# Fitting a nanobody to a charged surface on a bacterial pyrophosphokinase

How do you grip a surface where greasy side chains lie among long, flexible, charged ones? Covering the hydrocarbon releases water, but covering a charge costs energy unless it finds a partner. That is the problem at this site on a bacterial 2-amino-4-hydroxy-6-hydroxymethyldihydropteridine pyrophosphokinase.

The target: MTEIAYIGIGSNVGQPLENCLSAIRLLGEMQGCRIDGRSGFYRTEPVGVEGQEWYVNAAVAITTERSPQHLLEGLLALEKKMGRVRKEKWGPRIIDLDLLIHGKRIIEEEGLIVPHPRMHERRFVLVPMADLAPTLVHPVYGKRMIDLLGACHDNGQDVIPLEEE

The starting nanobody: QVQLVESGGGLVQAGASLRLSCAASGSLLDADFYLMGWYRQAPGKQRELVAAIWVIDSETNYADSVKGRFTISRDRAKNMVYLQMNSLKPEDTAVYYCNFEAFLADGDYESWGQGTQVTVSS

The two are predicted to dock like this:
């Protein structure tokens, strides 16, 4: 059964934008998955802390034949692949991939909660999601992404569009 | 499960070339992300990575000691991985093992070939 799933993407290590672009490419190479679209890229500035590393965040829509469990397995494996910088040792985690929404499914199992339990509290998720799919309805809260963003009270985090190229 | 069969080892003179082959078969070749590669173990030394390749996108890693001399490649349709070894040195003498590693939700899977001897005489 084919569904549209939404993946949150973030990186603040090494070359964050390049990491996000690589993750998107690899997502599209996963069996039974196809990239439908992506948001622009955004950076999150540190609040009250000088010299801290900025995140680059985005959201991606994929058409997938995978269940939420099978898709999550692929996301975890992708994170592992990208974190393997040296062949004898695992480097630091350089990419974060979050399963945000999988069709209209609501799942609350150990290790798998869909829709993502905190996406509605996070501007770095909602800004890209409202960019990508402003009218998508959250399966639990019944609100569109743009409306969840408008109600989000995460006042301590700036989310700024990042110029590509 | 994945089975690995190596071939191409032998005795050669310093400066010569050899090409190792590894044929993979089994059910895990459908995994999204798996790494195939070559390790070697010389007498009295620890086994060390020589070269590895991610099959999904052909991203490669090489040990410093072999960069510029060895090339790993793959034929995805045939489930084959190759190690082209040029400018061989006596220090390359070792048993070379093919390796398969897949990342799975319930734990990582790893498989090894039986090894093939490469001997480089001075």
């Amino acid at each position: 059964m084919t569904e549209i799933a939404y993946i949150g993407i973030g990186s603040n290590v090494g070359q964050p934008l390049e990491n996000c672009l690589s993750a998107i490419r690899l997502l599209g190479e996963m069996q039974g998955c196809r990239i439908d679209g992506r948001s622009g890229f955004y950076r999150t500035e540190p609040v009250g802390v000088e010299g801290q590393e900025w995140y680059v965040n985005a959201a991606v829509a994929i058409t997938t034949e995978r269940s939420p469990q099978h898709l999550l397995e692929g996301l975890l494996a992708l994170e592992k692949k990208m974190g393997r910088v040296r062949k004898e040792k695992w480097g630091p985690r350089i990419i974060d991939l979050d399963l945000l929404i999988h069709g209209k499914r609501i799942i609350e199992e150990e290790g798998l909660i869909v829709p993502h339990p905190r996406m509605h509290e996070r501007r770095f998720v909602l800004v890209p999601m409202a960019d990508l799919a402003p009218t998508l309805v959250h399966p639990v809260y019944g609100k569109r992404m743009i409306d969840l963003l408008g109600a989000c009270h995460d006042n301590g985090q700036d989310v700024i569009p990042l110029e590509e190229e | 499960q994945v089975q690995l069969v190596e071939s191409g080892g032998g005795l050669v003179q310093a400066g010569a070339s050899l090409r190792l082959s590894c044929a993979a078969s089994g059910s895990l070749l459908d995994a999204d992300f798996y790494l195939m590669g070559w390790y070697r173990q010389a007498p009295g030394k620890q086994r060390e990575l020589v070269a590895a390749i991610w099959v999904i996108d052909s991203e490669t890693n090489y040990a410093d000691s072999v960069k510029g001399r060895f090339t790993i490649s793959r034929d995805r349709a045939k489930n084959m991985v190759y190690l082209q070894m040029n400018s061989l040195k006596p220090e390359d003498t070792a048993v070379y093992y093919c390796n398969f590693e897949a990342f799975l939700a319930d734990g990582d899977y790893e498989s090894w070939g039986q090894g093939t001897q490469v001997t480089v005489s001075s």

Every structure and binding outcome here is predicted, and none is measured. Numbering runs sequentially along each chain, without an antibody scheme.

At the start, the binder's Phe33, in CDR1, sits among target Leu26, Met30, Ala77, Leu78 and Lys81, while its neighbour Asp32 pairs with target Arg66. CDR2 reaches the target's Glu29, Lys81 and Arg84, and CDR3 meets its Lys80, Arg84 and Trp90. Each substitution is made in the binder, and each design is built on, and compared with, the best design so far.

## Glycine at 30, glutamate at 61

With glycine in place of Asp30 and glutamate in place of Asn61, predicted binding is improved. In CDR1, Asp30 only grazes target Gln31, and glycine has no lasting contact. In CDR2, Asn61 brushes target Val85 and Lys87, whereas glutamate forms a salt bridge with Arg84 and lies against Arg86. An acid plausibly suits this basic loop, though the substitutions are not separated. We keep both.

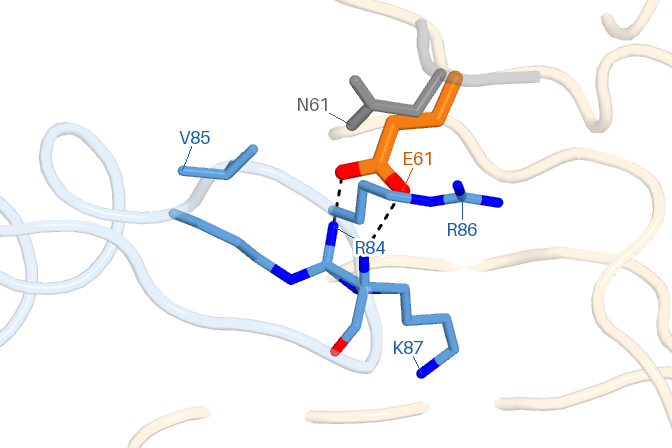
Glutamate in place of Asn61 near target Arg84, Val85, Arg86 and Lys87, with the old side chain gray, the new orange and target residues blue. Dashes in these pictures mark polar contacts in a single prediction; the text counts only contacts that most of the models share.

## Tyrosine at 56 and 101

Tyrosine in place of both Ile56 and Glu101 is predicted to be deleterious. In CDR2, isoleucine rests on target Glu29, which tyrosine hardly reaches. In CDR3, Glu101 has no stable partner at this stage, and tyrosine finds target Trp90. The lost packing, or the lost charge near a basic loop, may outweigh that gain.

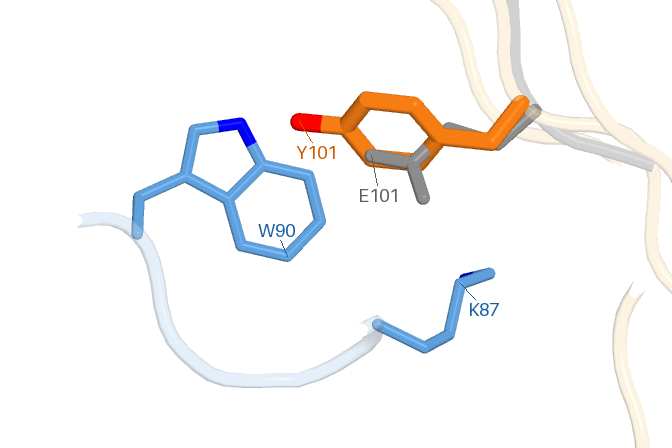
Tyrosine in place of Glu101, with target Lys87 and Trp90.

## Isoleucine at 104, serine at 108

Isoleucine in place of Leu104, with serine in place of Asp108, leaves predicted binding essentially unchanged. Both CDR3 positions let go of target Lys80, giving up a glancing touch and a salt bridge, respectively. Perhaps water competes well for that ion pair. We keep neither.

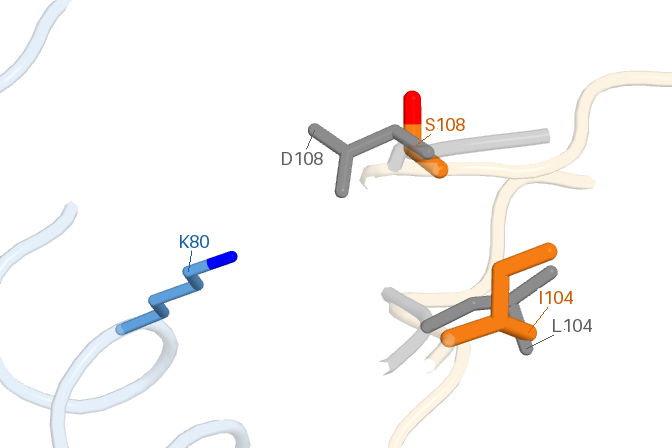
Serine in place of Asp108 and isoleucine in place of Leu104, with target Lys80.

## Asparagine at 32, arginine at 104

A design with asparagine in place of Asp32 and arginine in place of Leu104 is predicted to bind far more weakly. No reliable pose emerges. Asparagine removes the charge from a residue that pairs with target Arg66 and rests on Met30, while arginine puts positive charge near target Lys80. Either could be responsible.

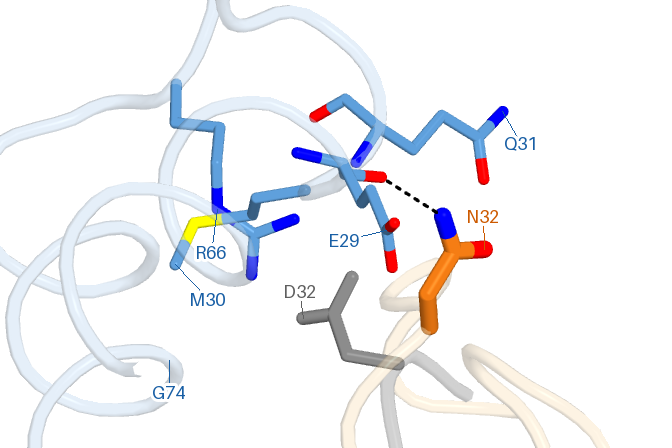
Asparagine in place of Asp32, with target Glu29, Met30, Gln31, Arg66 and Gly74.

## Histidine at 33

Histidine in place of Phe33 is expected to reduce affinity sharply. The model cannot settle on a binding position. Phenylalanine nestles among target Met30, Ala77, Leu78 and Lys81, and a smaller, polar ring probably suits that hydrocarbon lining poorly.

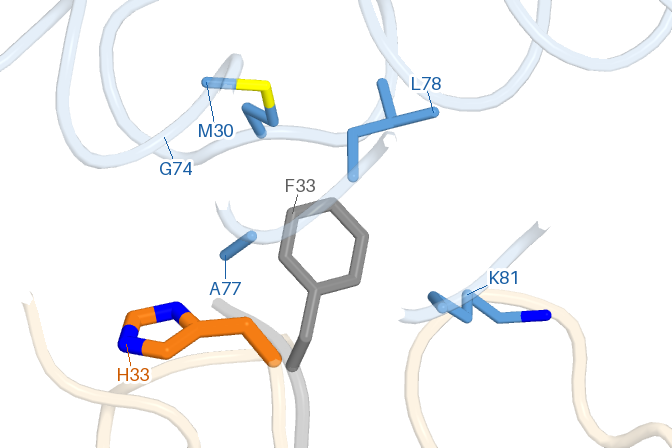
Histidine in place of Phe33, overlaid on the earlier pose, with target Met30, Gly74, Ala77, Leu78 and Lys81.

## Valine at 56

Valine in place of Ile56 is predicted to be neutral. It still lies against target Glu29, so isoleucine's extra carbon seems dispensable, although the binder's framework Tyr39 loses touch with target Glu88. Isoleucine stays.

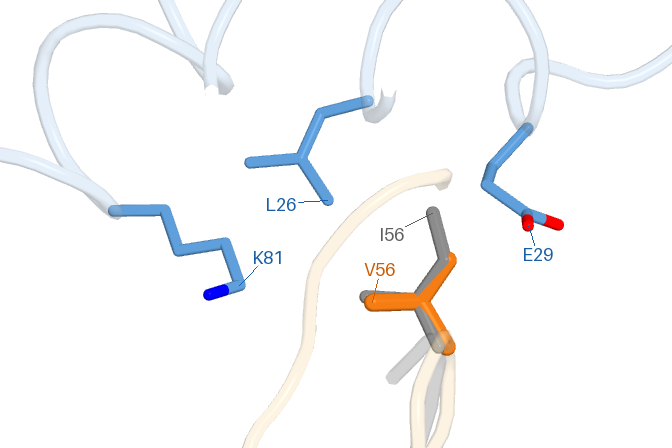
Valine in place of Ile56, with target Leu26, Glu29 and Lys81.

## Proline at 61

With proline in place of Glu61, predicted binding is greatly reduced. The salt bridge to target Arg84 and the packing on Arg86 vanish, and binder Leu35 and Tyr39 also lose contacts with that loop. Besides removing the charge, proline may distort the backbone.

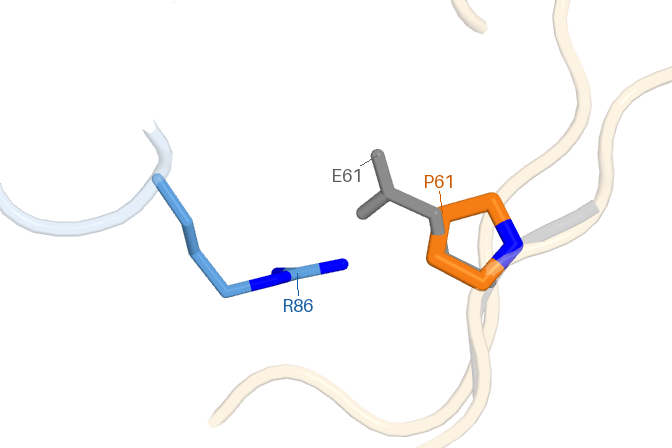
Proline in place of Glu61 near target Arg86, with the old binder overlaid on the new pose.

## Tyrosine at 32

The design with tyrosine in place of Asp32 underperforms badly in silico. It yields no trustworthy pose. This time position 32 changes alone, suggesting that the spot beside target Arg66 and Met30 needs aspartate's charge, its small size, or both.

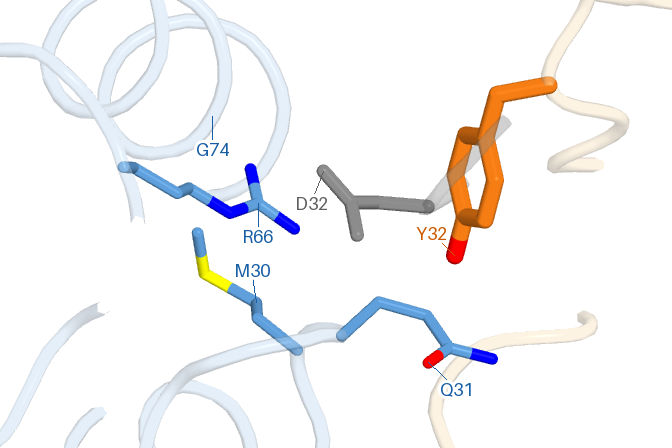
Tyrosine in place of Asp32, overlaid on the earlier pose, with target Met30, Gln31, Arg66 and Gly74.

## Serine at 33, asparagine at 105

Serine in place of Phe33, together with asparagine in place of Ala105, is predicted to weaken binding. The nanobody shifts. Serine leaves the hydrophobic patch, touching target Glu73 and hydrogen-bonding to Arg66 and the Gly74 backbone. In CDR3, position 105 moves from target Glu73 to Leu72 and Gly111. The new contacts apparently cannot replace the original fit.

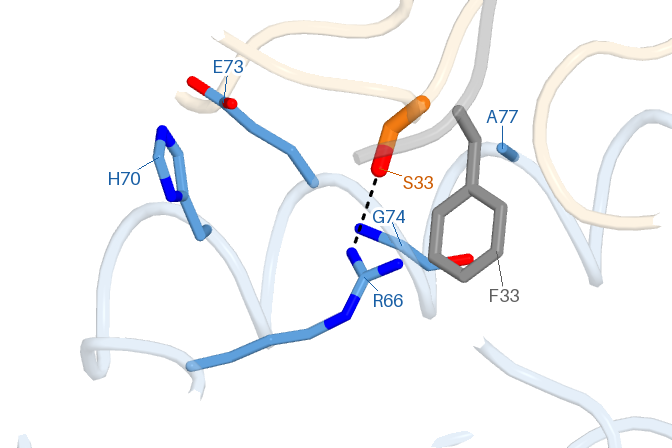
Serine in place of Phe33, with target Arg66, His70, Glu73, Gly74 and Ala77 and the old binder overlaid on the new pose.

## Isoleucine at 103

With isoleucine in place of Phe103, the nanobody is predicted to bind much more tightly. Both side chains sit against target Lys80 and Trp90, so their partners alone do not explain it. A smaller, branched residue may let CDR3 settle better. Elsewhere, binder Ile56 reaches target Leu26 and binder Glu110 pairs with target Lys87, while binder Leu35 and Glu61 release target Arg84. This becomes the best design so far.

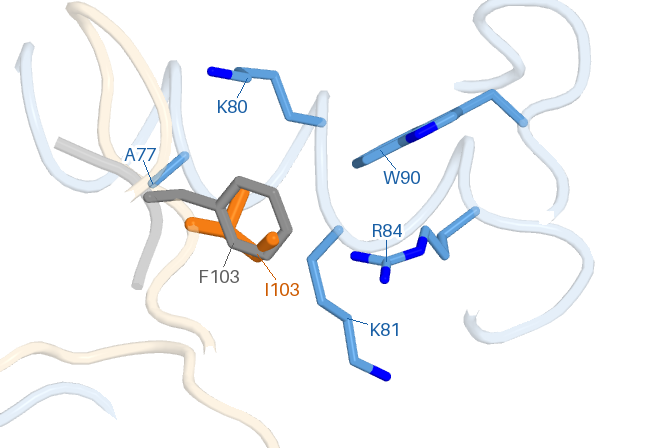
Isoleucine in place of Phe103, with target Ala77, Lys80, Lys81, Arg84 and Trp90.

## Valine at 61

Predicted binding is reduced by valine in place of Glu61. Glutamate now lies along target Arg86 and Lys87, hydrogen-bonding to the latter's backbone, and valine keeps none of this. Like proline, it seems to lack the reach and polarity this loop favors.

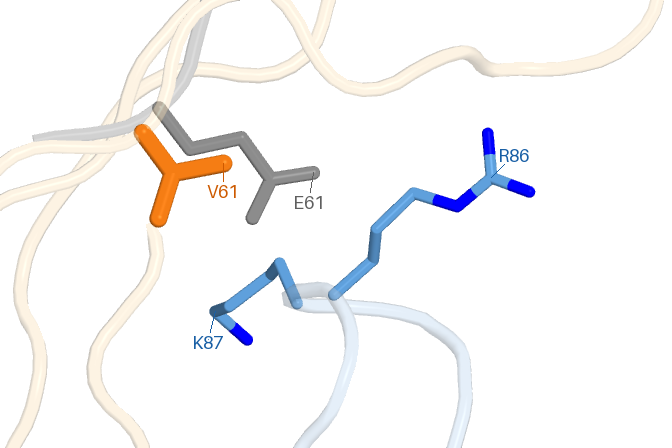
Valine in place of Glu61, with target Arg86 and Lys87.

## Leucine at 33 and 107

Leucine in place of both Phe33 and Gly107 is predicted to be strongly deleterious. Leu33 retains target Ala77, Leu78 and Lys81 but loses Met30. In CDR3, Gly107 skims target Lys80, and leucine finds no lasting partner. An underfilled patch or a strained loop could account for the result.

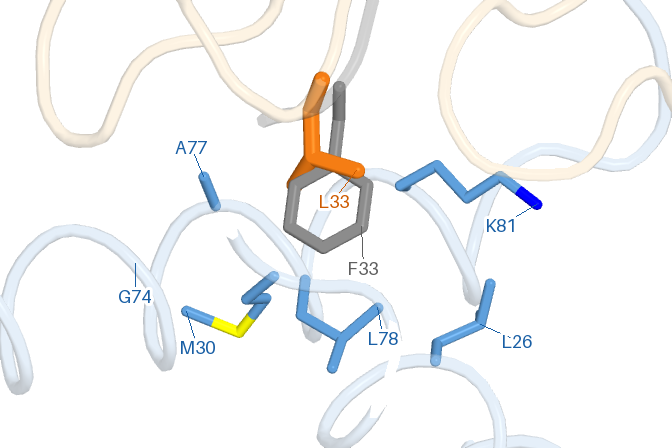
Leucine in place of Phe33, with target Leu26, Met30, Gly74, Ala77, Leu78 and Lys81.

## Tyrosine at 32, glutamine at 107

Combining tyrosine in place of Asp32 with glutamine in place of Gly107 is expected to reduce affinity greatly. Tyrosine lies on target Glu73 and Gly74, abandoning Met30 and the Arg66 salt bridge. Glutamine loses glycine's faint contact with target Lys80. Tyrosine alone already carries a large predicted penalty, so we learn little about position 107.

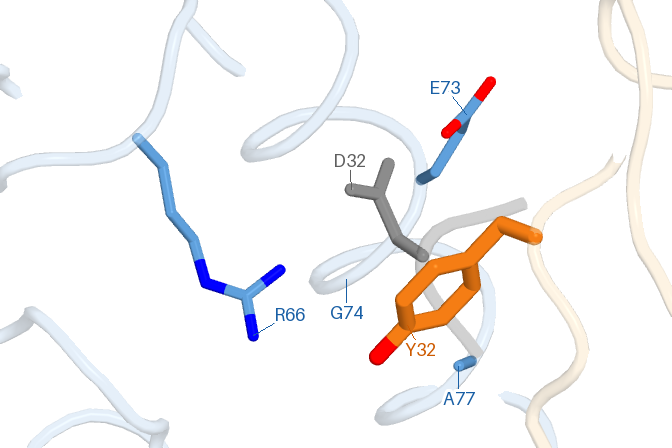
Tyrosine in place of Asp32, with target Arg66, Glu73, Gly74 and Ala77 and the old binder overlaid on the new pose.

## Tyrosine at 35, leucine at 99

With tyrosine in place of Leu35 and leucine in place of Asn99, the design underperforms in silico. In CDR1, position 35 trades packing on target Lys87 for packing and a hydrogen bond with Arg84. In CDR3, leucine touches that lysine but cannot keep asparagine's hydrogen bond. Binder Leu49 and Glu61 also stop packing there, so a looser hold on the lysine may be the cost.

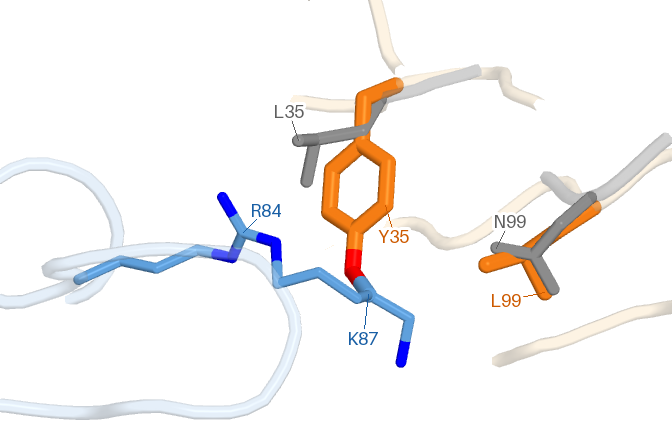
Tyrosine in place of Leu35 and leucine in place of Asn99, with target Arg84 and Lys87.

## Glycine at 28, valine at 56

Glycine in place of Leu28, with valine in place of Ile56, is expected to enhance affinity. Position 28, in CDR1, has no persistent target contact either way, and valine preserves the packing on target Leu26 and Glu29. The binder's framework Arg76 gains a salt bridge to target Glu29, while its Glu59 loses one to target Lys81. Valine's earlier neutral prediction hints that glycine helps indirectly, but the background has since changed. Both are carried forward.

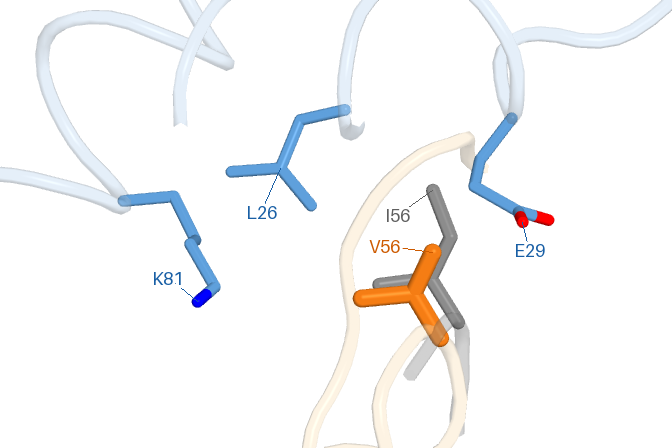
Valine in place of Ile56, with target Leu26, Glu29 and Lys81.

## Threonine at 54, tyrosine at 99

The design with threonine in place of Trp54 and tyrosine in place of Asn99 is predicted to bind more weakly. In CDR2, tryptophan spans target Lys81 and Arg84, while threonine scarcely reaches the lysine. Tyr99 keeps the hydrogen bond to target Lys87 and adds packing, although binder Tyr39 loses its own bond there. The missing indole is a plausible, unproven cause.

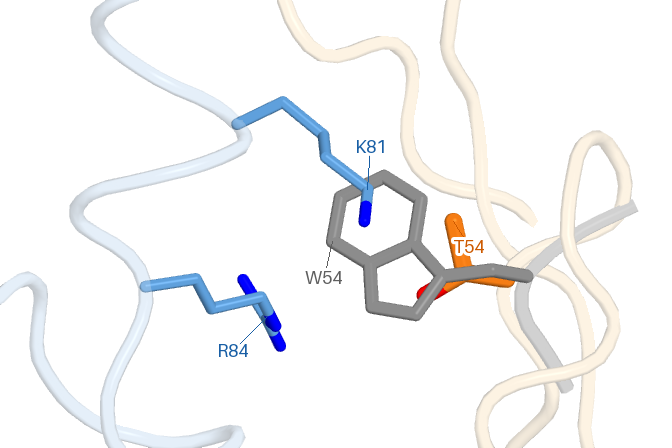
Threonine in place of Trp54, with target Lys81 and Arg84.

## Threonine at 30, glycine at 101

With threonine in place of Gly30 and glycine in place of Glu101, predicted binding is reduced. Position 30 just grazes target Gln31 in both designs. Glu101 by now bridges target Arg84 and Lys87, and glycine engages neither, which makes the lost acid the likelier explanation.

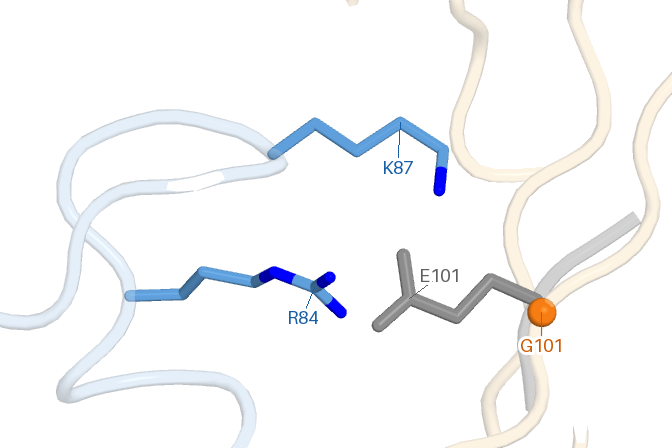
Glycine in place of Glu101, with target Arg84 and Lys87.

## What this target wants

The best design overall carries Gly28, Gly30, Val56, Glu61 and Ile103. It has a confidently modelled interface and is predicted to bind far more tightly than the start.

Its sequence: QVQLVESGGGLVQAGASLRLSCAASGSGLGADFYLMGWYRQAPGKQRELVAAIWVVDSETEYADSVKGRFTISRDRAKNMVYLQMNSLKPEDTAVYYCNFEAILADGDYESWGQGTQVTVSS

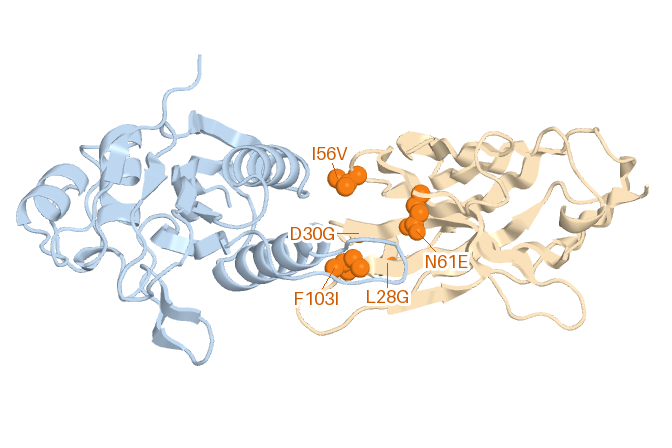
The final complex, with the target pale blue, the binder pale orange and side chains that differ from the start as orange spheres.

The predictions favor a hydrophobic aromatic ring at binder position 33, covering the target patch around Met30, Ala77 and Leu78, and a small acid at 32, facing target Arg66. Against target Lys80 and Trp90, they strongly prefer isoleucine to phenylalanine at 103. Either isoleucine or valine serves at 56.

Along the target's basic loop, from Arg84 to Lys87, they favor glutamate at binder position 61. Less certainly, because the evidence comes from paired substitutions, they favor glutamate at 101, a broad ring at 54 and a hydrogen-bonding side chain at 99. Charge pairs are not equally valuable: the one from binder Asp108 to target Lys80 appears expendable.

The predictions argue against polar or smaller residues at 33, replacing the aspartate at 32, and proline or valine at 61. They favor protecting the hydrophobic anchor and placing acids where the target's basic side chains can reach them.